Q: A glycine, with no side chain to shield its backbone, sits among leucines and a methionine at this site on a MurR/RpiR family transcriptional regulator from Lactobacillales.

The target sequence is: MLIKERLETTRFSNSEQVIVDYLLKEQLNIENKSTTQIAKETFSSKSTIVKVAQKLNFPGWSDFKKAYLNEMKYFLEHTSNIDANYPFEAHSNYATIAKNLATVEKQAIDETLGLLDYHELQRIIQVLLKAEQIHVLGLGNNLLIAKEFEYNMTRIRKKVKVYQLLGEGMLGCSLASKKDCAIIISYSGETKTLLRYMAILQQNQVPTILITNIGDSTLARNADYLLRMSTRERLYSKIGTFANDTSIIYLLDLLYSCVFKENYQKNLDLRITTSKVIETTRQSNSKFLRED

The starting design, an 87-residue minibinder, is: SDRFLPAITFIFNFFLTAPDNDEEDEIGEEALDALLRLWAEENGLPGFDSDDFEALLNTPEFQALVAALSGNPQFQRVLRRLLRRYR

The two are predicted to dock like this:
Amino acid sequence: MLIKERLETTRFSNSEQVIVDYLLKEQLNIENKSTTQIAKETFSSKSTIVKVAQKLNFPGWSDFKKAYLNEMKYFLEHTSNIDANYPFEAHSNYATIAKNLATVEKQAIDETLGLLDYHELQRIIQVLLKAEQIHVLGLGNNLLIAKEFEYNMTRIRKKVKVYQLLGEGMLGCSLASKKDCAIIISYSGETKTLLRYMAILQQNQVPTILITNIGDSTLARNADYLLRMSTRERLYSKIGTFANDTSIIYLLDLLYSCVFKENYQKNLDLRITTSKVIETTRQSNSKFLRED
Amino acid sequence: SDRFLPAITFIFNFFLTAPDNDEEDEIGEEALDALLRLWAEENGLPGFDSDDFEALLNTPEFQALVAALSGNPQFQRVLRRLLRRYR
């Protein structure tokens, strides 16, 4: 759930509600406001402001203010008017469809890149490098995307297992240990299937990496590490999953690339040698494409 | 082999605690299928056929599972479906 939604749906006292209404109205304008100024403008106290933040499970006002401003910046500084859910209409010509899809996918990459926490990414990469087995957990199309990641990681001799069925994944998670890690892909962060995996993984002390939207969620509160993705799609009311798919592909390509980089020459030698053995008939009449 | 007994233990606990419905039957069957593949892998088998399944049925660990869940109707339904597939 987004912070804005939690402000709108949580029950507050009358004095707390005045501060909540102020926050919903002022949005980005609070960046330059102290608790003293907010208390004055709302005819309230600094302690009430802190209570609002703590009621939303933040340690204090500073932590809430940072998180709320970041969420507001993400939604209010949107530069595209193309709806990721409906990038074209029935009467759209093919040129419009082609351009609009490119816009949606570029926006998804740019936003997902802008959401990166590089300290968290560094910690995630160390977990991936150390893991004896990487377990990848998701549903539907996310598992298809994950198979490409499995392929890329296999070429640099990293063990990745993508689980396609719930019972298969539950058994796999039950056999995993703290020497492994798990990548969980859930846009909503509330997928019942993945919550069952999370419970098993936590019992076995398996490090967990969640790829999810920018909002708070049950999976996000329980994961050890987070990768945030572009948050523009509705759950059901959409033509396709263009922004989500692109964001997940980008993040998995990023994880592969960072792991690759940490043993660059070894991984490069493995990839080139394996390609020449597997794809011995790869040819081109273009000097640009050939290596001779 | 060091993963087979923990996998058997997971299957036992799953059927001990699972709700008796068609969705949980399907999950249980998927977990049993994953157990078969794990056992085949640990024994260096290139695939898994009816002779391999009979060899699995004769393991002490699997026989203990079947005995422990002999009174569990859900496990018995799932086991019967599995037995029909390999016969």

How do they meet?

A: All structures and binding effects here are computed, not measured, and may be mistaken. On binder helix 2, E30 lies against target L165 and that glycine, G167, and hydrogen-bonds to the backbone of L166 and G167. Binder I27 touches L166, A31 touches G167, A34 meets E168 and L171, and E24 forms a salt bridge with R196. From binder helix 1, F10 covers target M170, L171 and S174, F14 meets M170, and A7 meets L175.

Q: How does the binder variant with A7F, F14M, I27W and E30Q compare with the start?

A: It is predicted to bind far more weakly, and has no reliable placement from which to read new contacts. Larger rings may crowd target L175 and L166, while neutral Q30 may accept backbone hydrogen bonds less well than glutamate. The start remains the current lead.

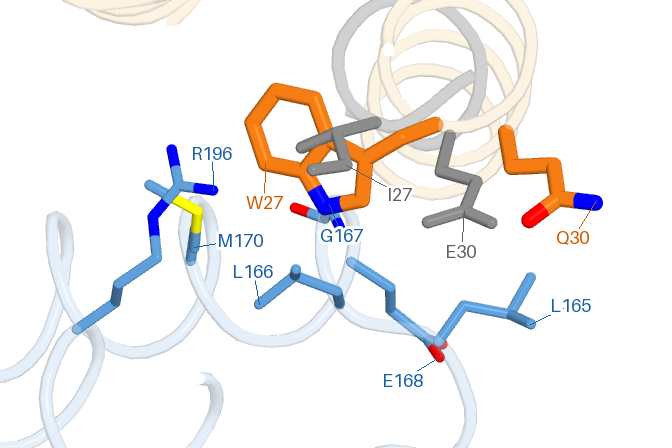
E30Q and I27W are overlaid on the earlier pose near target L165, L166 and G167, with old side chains gray, new ones orange and target residues blue. Dashes in these pictures mark polar contacts in a single prediction; the discussion ignores those that don't recur across predictions.

Q: Will P6K and A31M let the binder engage the target more strongly?

A: Yes, more strongly, by prediction. K6 rests against target L175, which proline only grazed, and M31 keeps the G167 contact while reaching M170. Binder A7 and I11 also gain contact with target L171, and F10 with I200. Methionine may fill spare space, and removing proline may steady helix 1, but their effects cannot be separated. Both carry forward into the current lead.

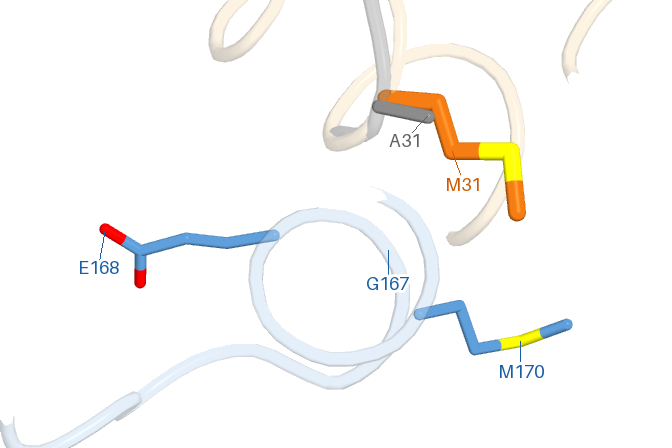
A31M is shown beside target G167, E168 and M170.

Q: How do A7W, I27L and R37N alter recognition of the target?

A: Predicted recognition worsens sharply, and the binder's position becomes uncertain. In the current lead, A7 sits against target L171 and L175, I27 meets L166, and R37 forms a salt bridge with E168. Tryptophan may be too large for alanine's space, and asparagine lacks the charge for that bridge.

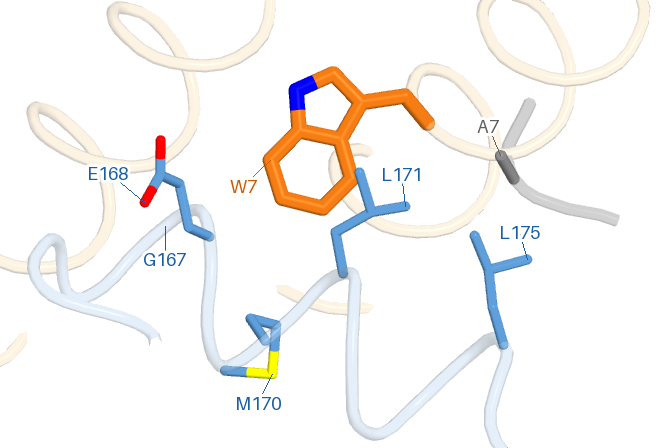
A7W is shown with target M170, L171 and L175.

Q: How does the K6R, F10K and M31L variant compare with the current lead?

A: It is expected to bind much more weakly, with no dependable pose. F10K puts a charge where a ring lay against target M170, L171, S174 and I200, probably a costly exchange on so nonpolar a surface. Altering K6 beside target L175 and M31 beside G167 and M170 may also contribute.

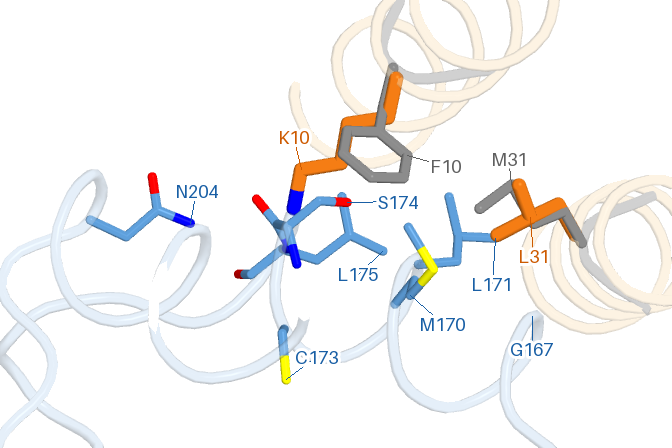
F10K and M31L are laid onto the earlier pose near target G167, M170, L171 and S174.

Q: Will L16M, M31A and R37D strengthen engagement?

A: No, modelled engagement is far weaker, and the new contacts are unresolved. Binder L16 has no steady target contact to lose. Returning to A31 presumably gives up the reach to target M170, while D37 could repel E168, which arginine attracted.

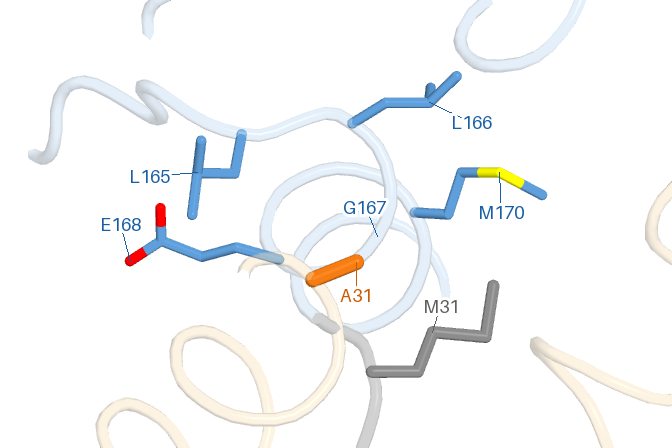
M31A is superimposed on the earlier pose beside target G167 and M170.

Q: What do K6M, E30I, A34F and R37F do to recognition?

A: It is predicted to become much worse, with no clear binding arrangement. Isoleucine cannot make glutamate's side-chain hydrogen bonds to the target backbone, and F34 may not fit where alanine met E168 and L171. The residues facing target L175 and pairing with E168 change too, so no single cause stands out.

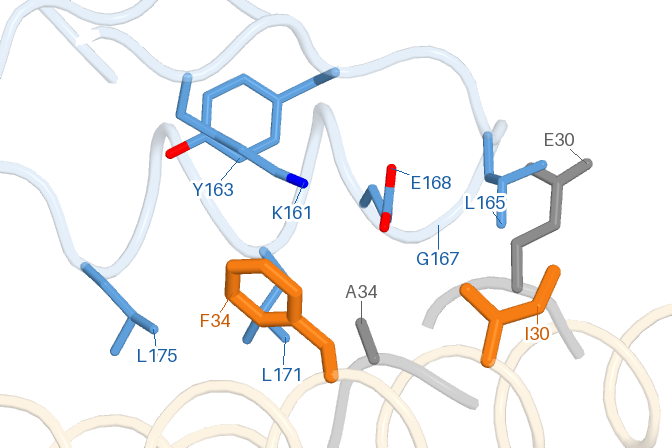
E30I and A34F are shown with target L165, G167, E168 and L171.

Q: How does the variant with R3E, A7L, I27L and E30R bind?

A: Far more weakly than the current lead, according to a prediction that cannot place it reliably. Arginine's side chain donates hydrogen bonds, so it probably suits the L166 and G167 backbone poorly compared with E30, an acceptor. Binder L7 may also crowd target L171 and L175. R3 only brushed L175, and I27L reshapes the side chain facing L166.

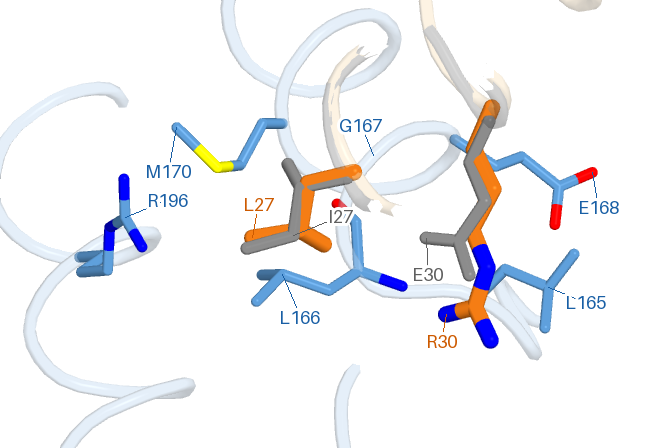
E30R and I27L are overlaid on the earlier pose near target L165, L166 and G167.

Q: Will M31F and L35K give the binder a stronger hold?

A: No, the computed hold is much weaker, with no trustworthy pose. A rigid ring may not fit against target G167 and M170 as flexible methionine does. Binder L35 only skims target L171, but a lysine there could disturb the binder's own packing.

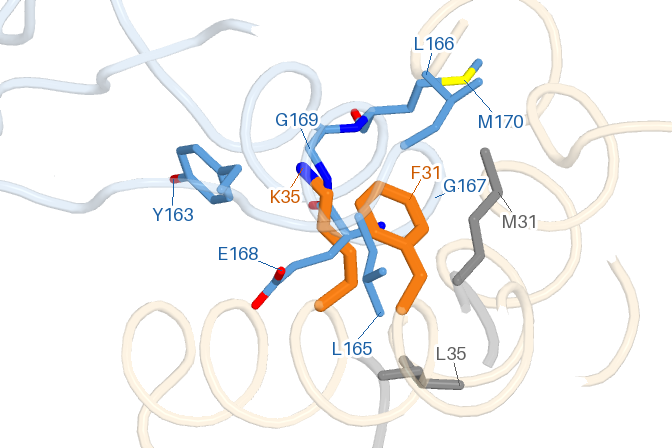
M31F and L35K are laid onto the earlier pose near target G167, E168 and M170.

Q: How do D33V, D51A and L57K affect recognition?

A: Predicted recognition improves. Position 33 on binder helix 2 and positions 51 and 57 on helix 3 make no steady target contact before or after, and the bridge from R37 to target E168 disappears. The contacts do not explain the gain, though they suggest that bridge is dispensable. All three substitutions join the current lead.

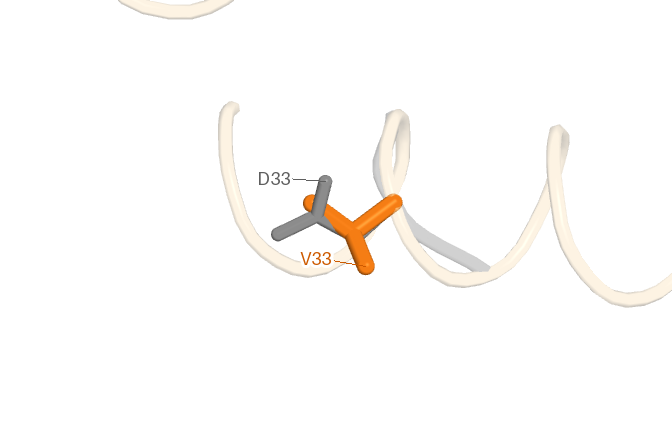
D33V is shown with no target residue close enough to draw.

Q: How does the K6H, F10R and L35F variant compare with this lead?

A: It is modelled to bind far more weakly, without a settled position. As with F10K, a charged side chain replaces the ring against target M170, L171, S174 and I200, a plausible cause. The substitutions at K6, beside target L175, and L35, at the edge of L171, prevent a firm assignment.

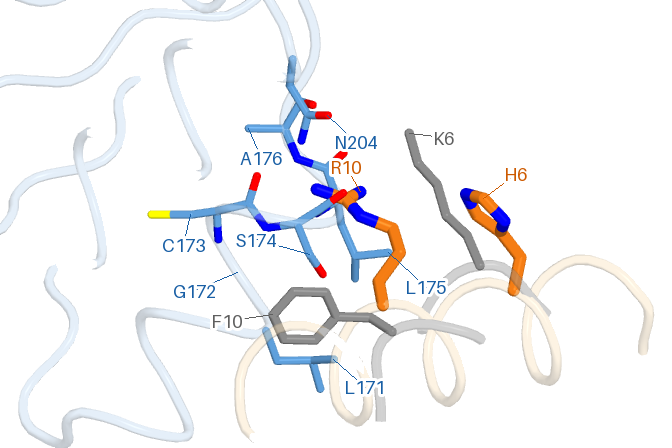
F10R and K6H are superimposed on the earlier pose near target L171, S174 and L175.

Q: Will E24D, E30K, M31G and L38V make engagement stronger?

A: No, it is expected to be far weaker, and the placement is unreliable. Shorter D24 may struggle to reach target R196, and K30 reverses the charge at the L166 and G167 backbone. G31 removes the side chain touching M170 and may loosen helix 2, while V38 shortens one touching L175.

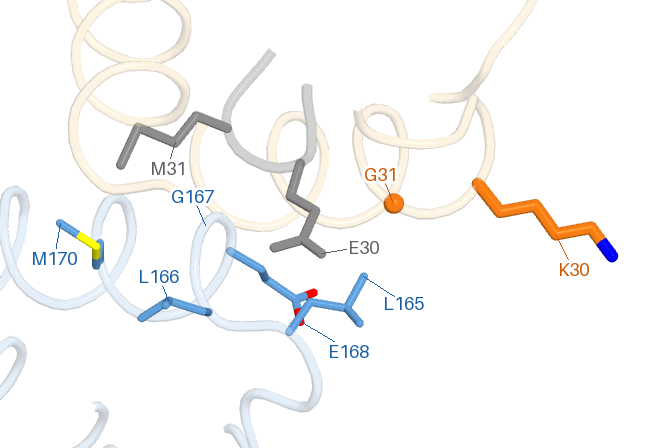
E30K and M31G are overlaid on the earlier pose beside target L166, G167 and M170.

Q: How does recognition change with K6N, F10L, I11Y and M31I?

A: It worsens greatly in the prediction, leaving no credible new contacts. All four original residues touch the target, including K6 at L175 and I11 at L171. L10 and I31 remain hydrophobic, so shape may matter around target M170, although the bulky Y11 or shorter N6 could equally be responsible.

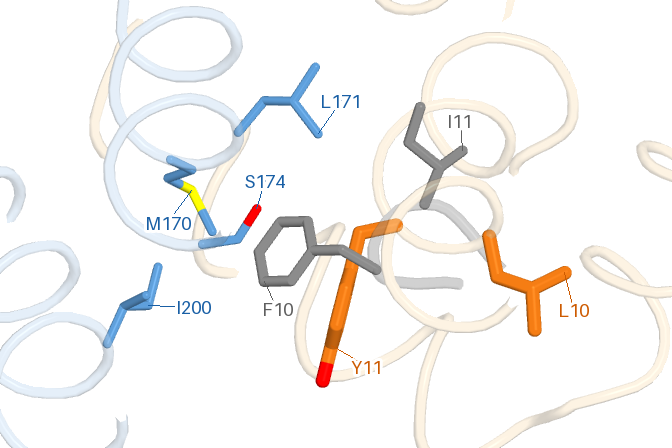
F10L and I11Y are laid onto the earlier pose with target M170, L171, S174 and I200.

Q: How does the A7N, F10Y, I11L and A34V variant bind?

A: Its predicted binding is much weaker than the current lead's, and its pose is uncertain. N7 brings a polar group toward target L171 and L175, and Y10 adds a hydroxyl to the ring facing M170 and I200. Burying these without partners could be costly. L11 and V34 may also disturb the fit at target L171 and E168, respectively.

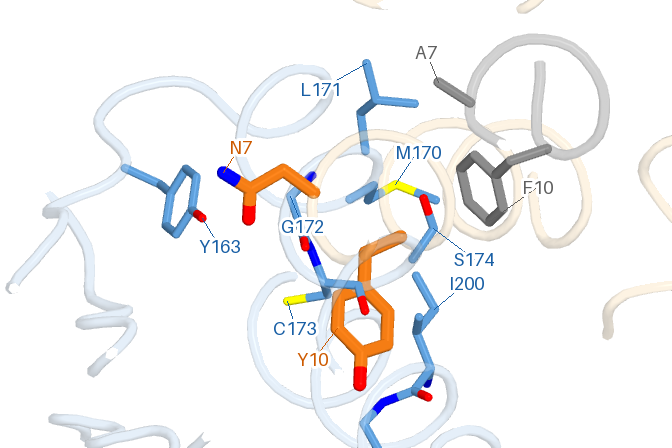
F10Y and A7N are superimposed on the earlier pose near target M170, L171, S174 and I200.

Q: Will A7G, E26Q, F48D and D52S let the binder engage more strongly?

A: Yes, stronger engagement is predicted, and this variant becomes the current lead. G7 only grazes target L171 and L175, where alanine rested, and binder R3 loses its L175 contact. Positions 26 on helix 2, 48 in a loop and 52 on helix 3 have no steady target contact before or after. Contacts alone do not account for the improvement, and no one substitution can take the credit.

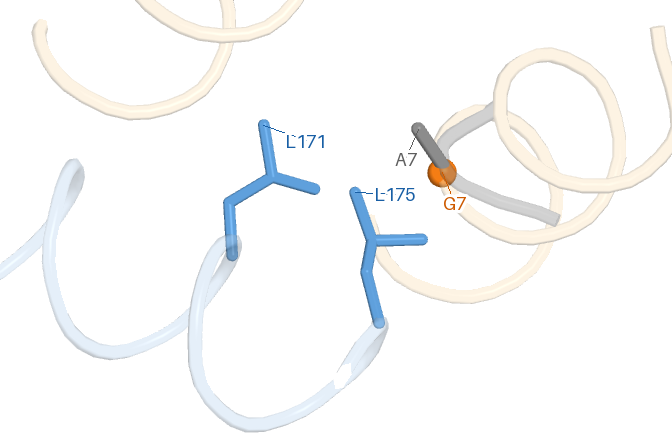
A7G is shown beside target L171 and L175.

Q: Which design is best overall?

A: The one carrying P6K, A7G, E26Q, A31M, D33V, F48D, D51A, D52S and L57K. It is predicted to bind far better than the start, with a confidently modelled interface.

Its sequence is: SDRFLKGITFIFNFFLTAPDNDEEDQIGEEMLVALLRLWAEENGLPGDDSASFEALKNTPEFQALVAALSGNPQFQRVLRRLLRRYR

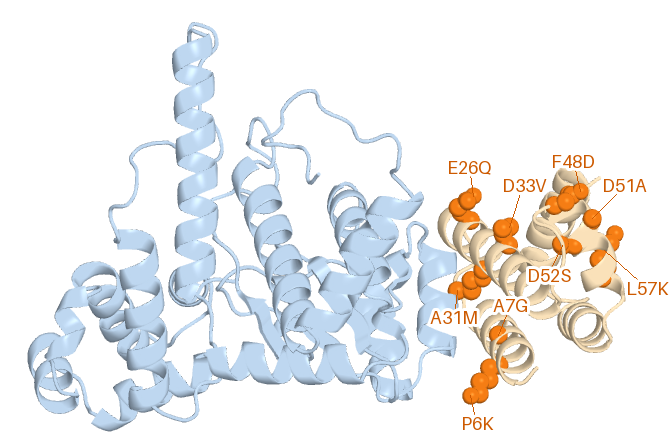
The whole final complex shows the target in pale blue and the binder in pale orange, with side chains that differ from the start as orange spheres.

Q: What does this target want from a binder?

A: The predictions favor a closely fitted hydrophobic face: F10 against target M170, L171, S174 and I200, F14 against M170, I27 against L166, and flexible M31 across G167 and M170. They also favor keeping two glutamates, E30 for the L166 and G167 backbone and E24 for R196. Binder positions 7 and 34 appear best kept small, and substitutions away from the interface may help.

The predictions argue against charge or added polarity at binder position 10, bulk at 7 or 34, and replacing E30 or M31. Every variant combines substitutions, so each of these preferences is an inference.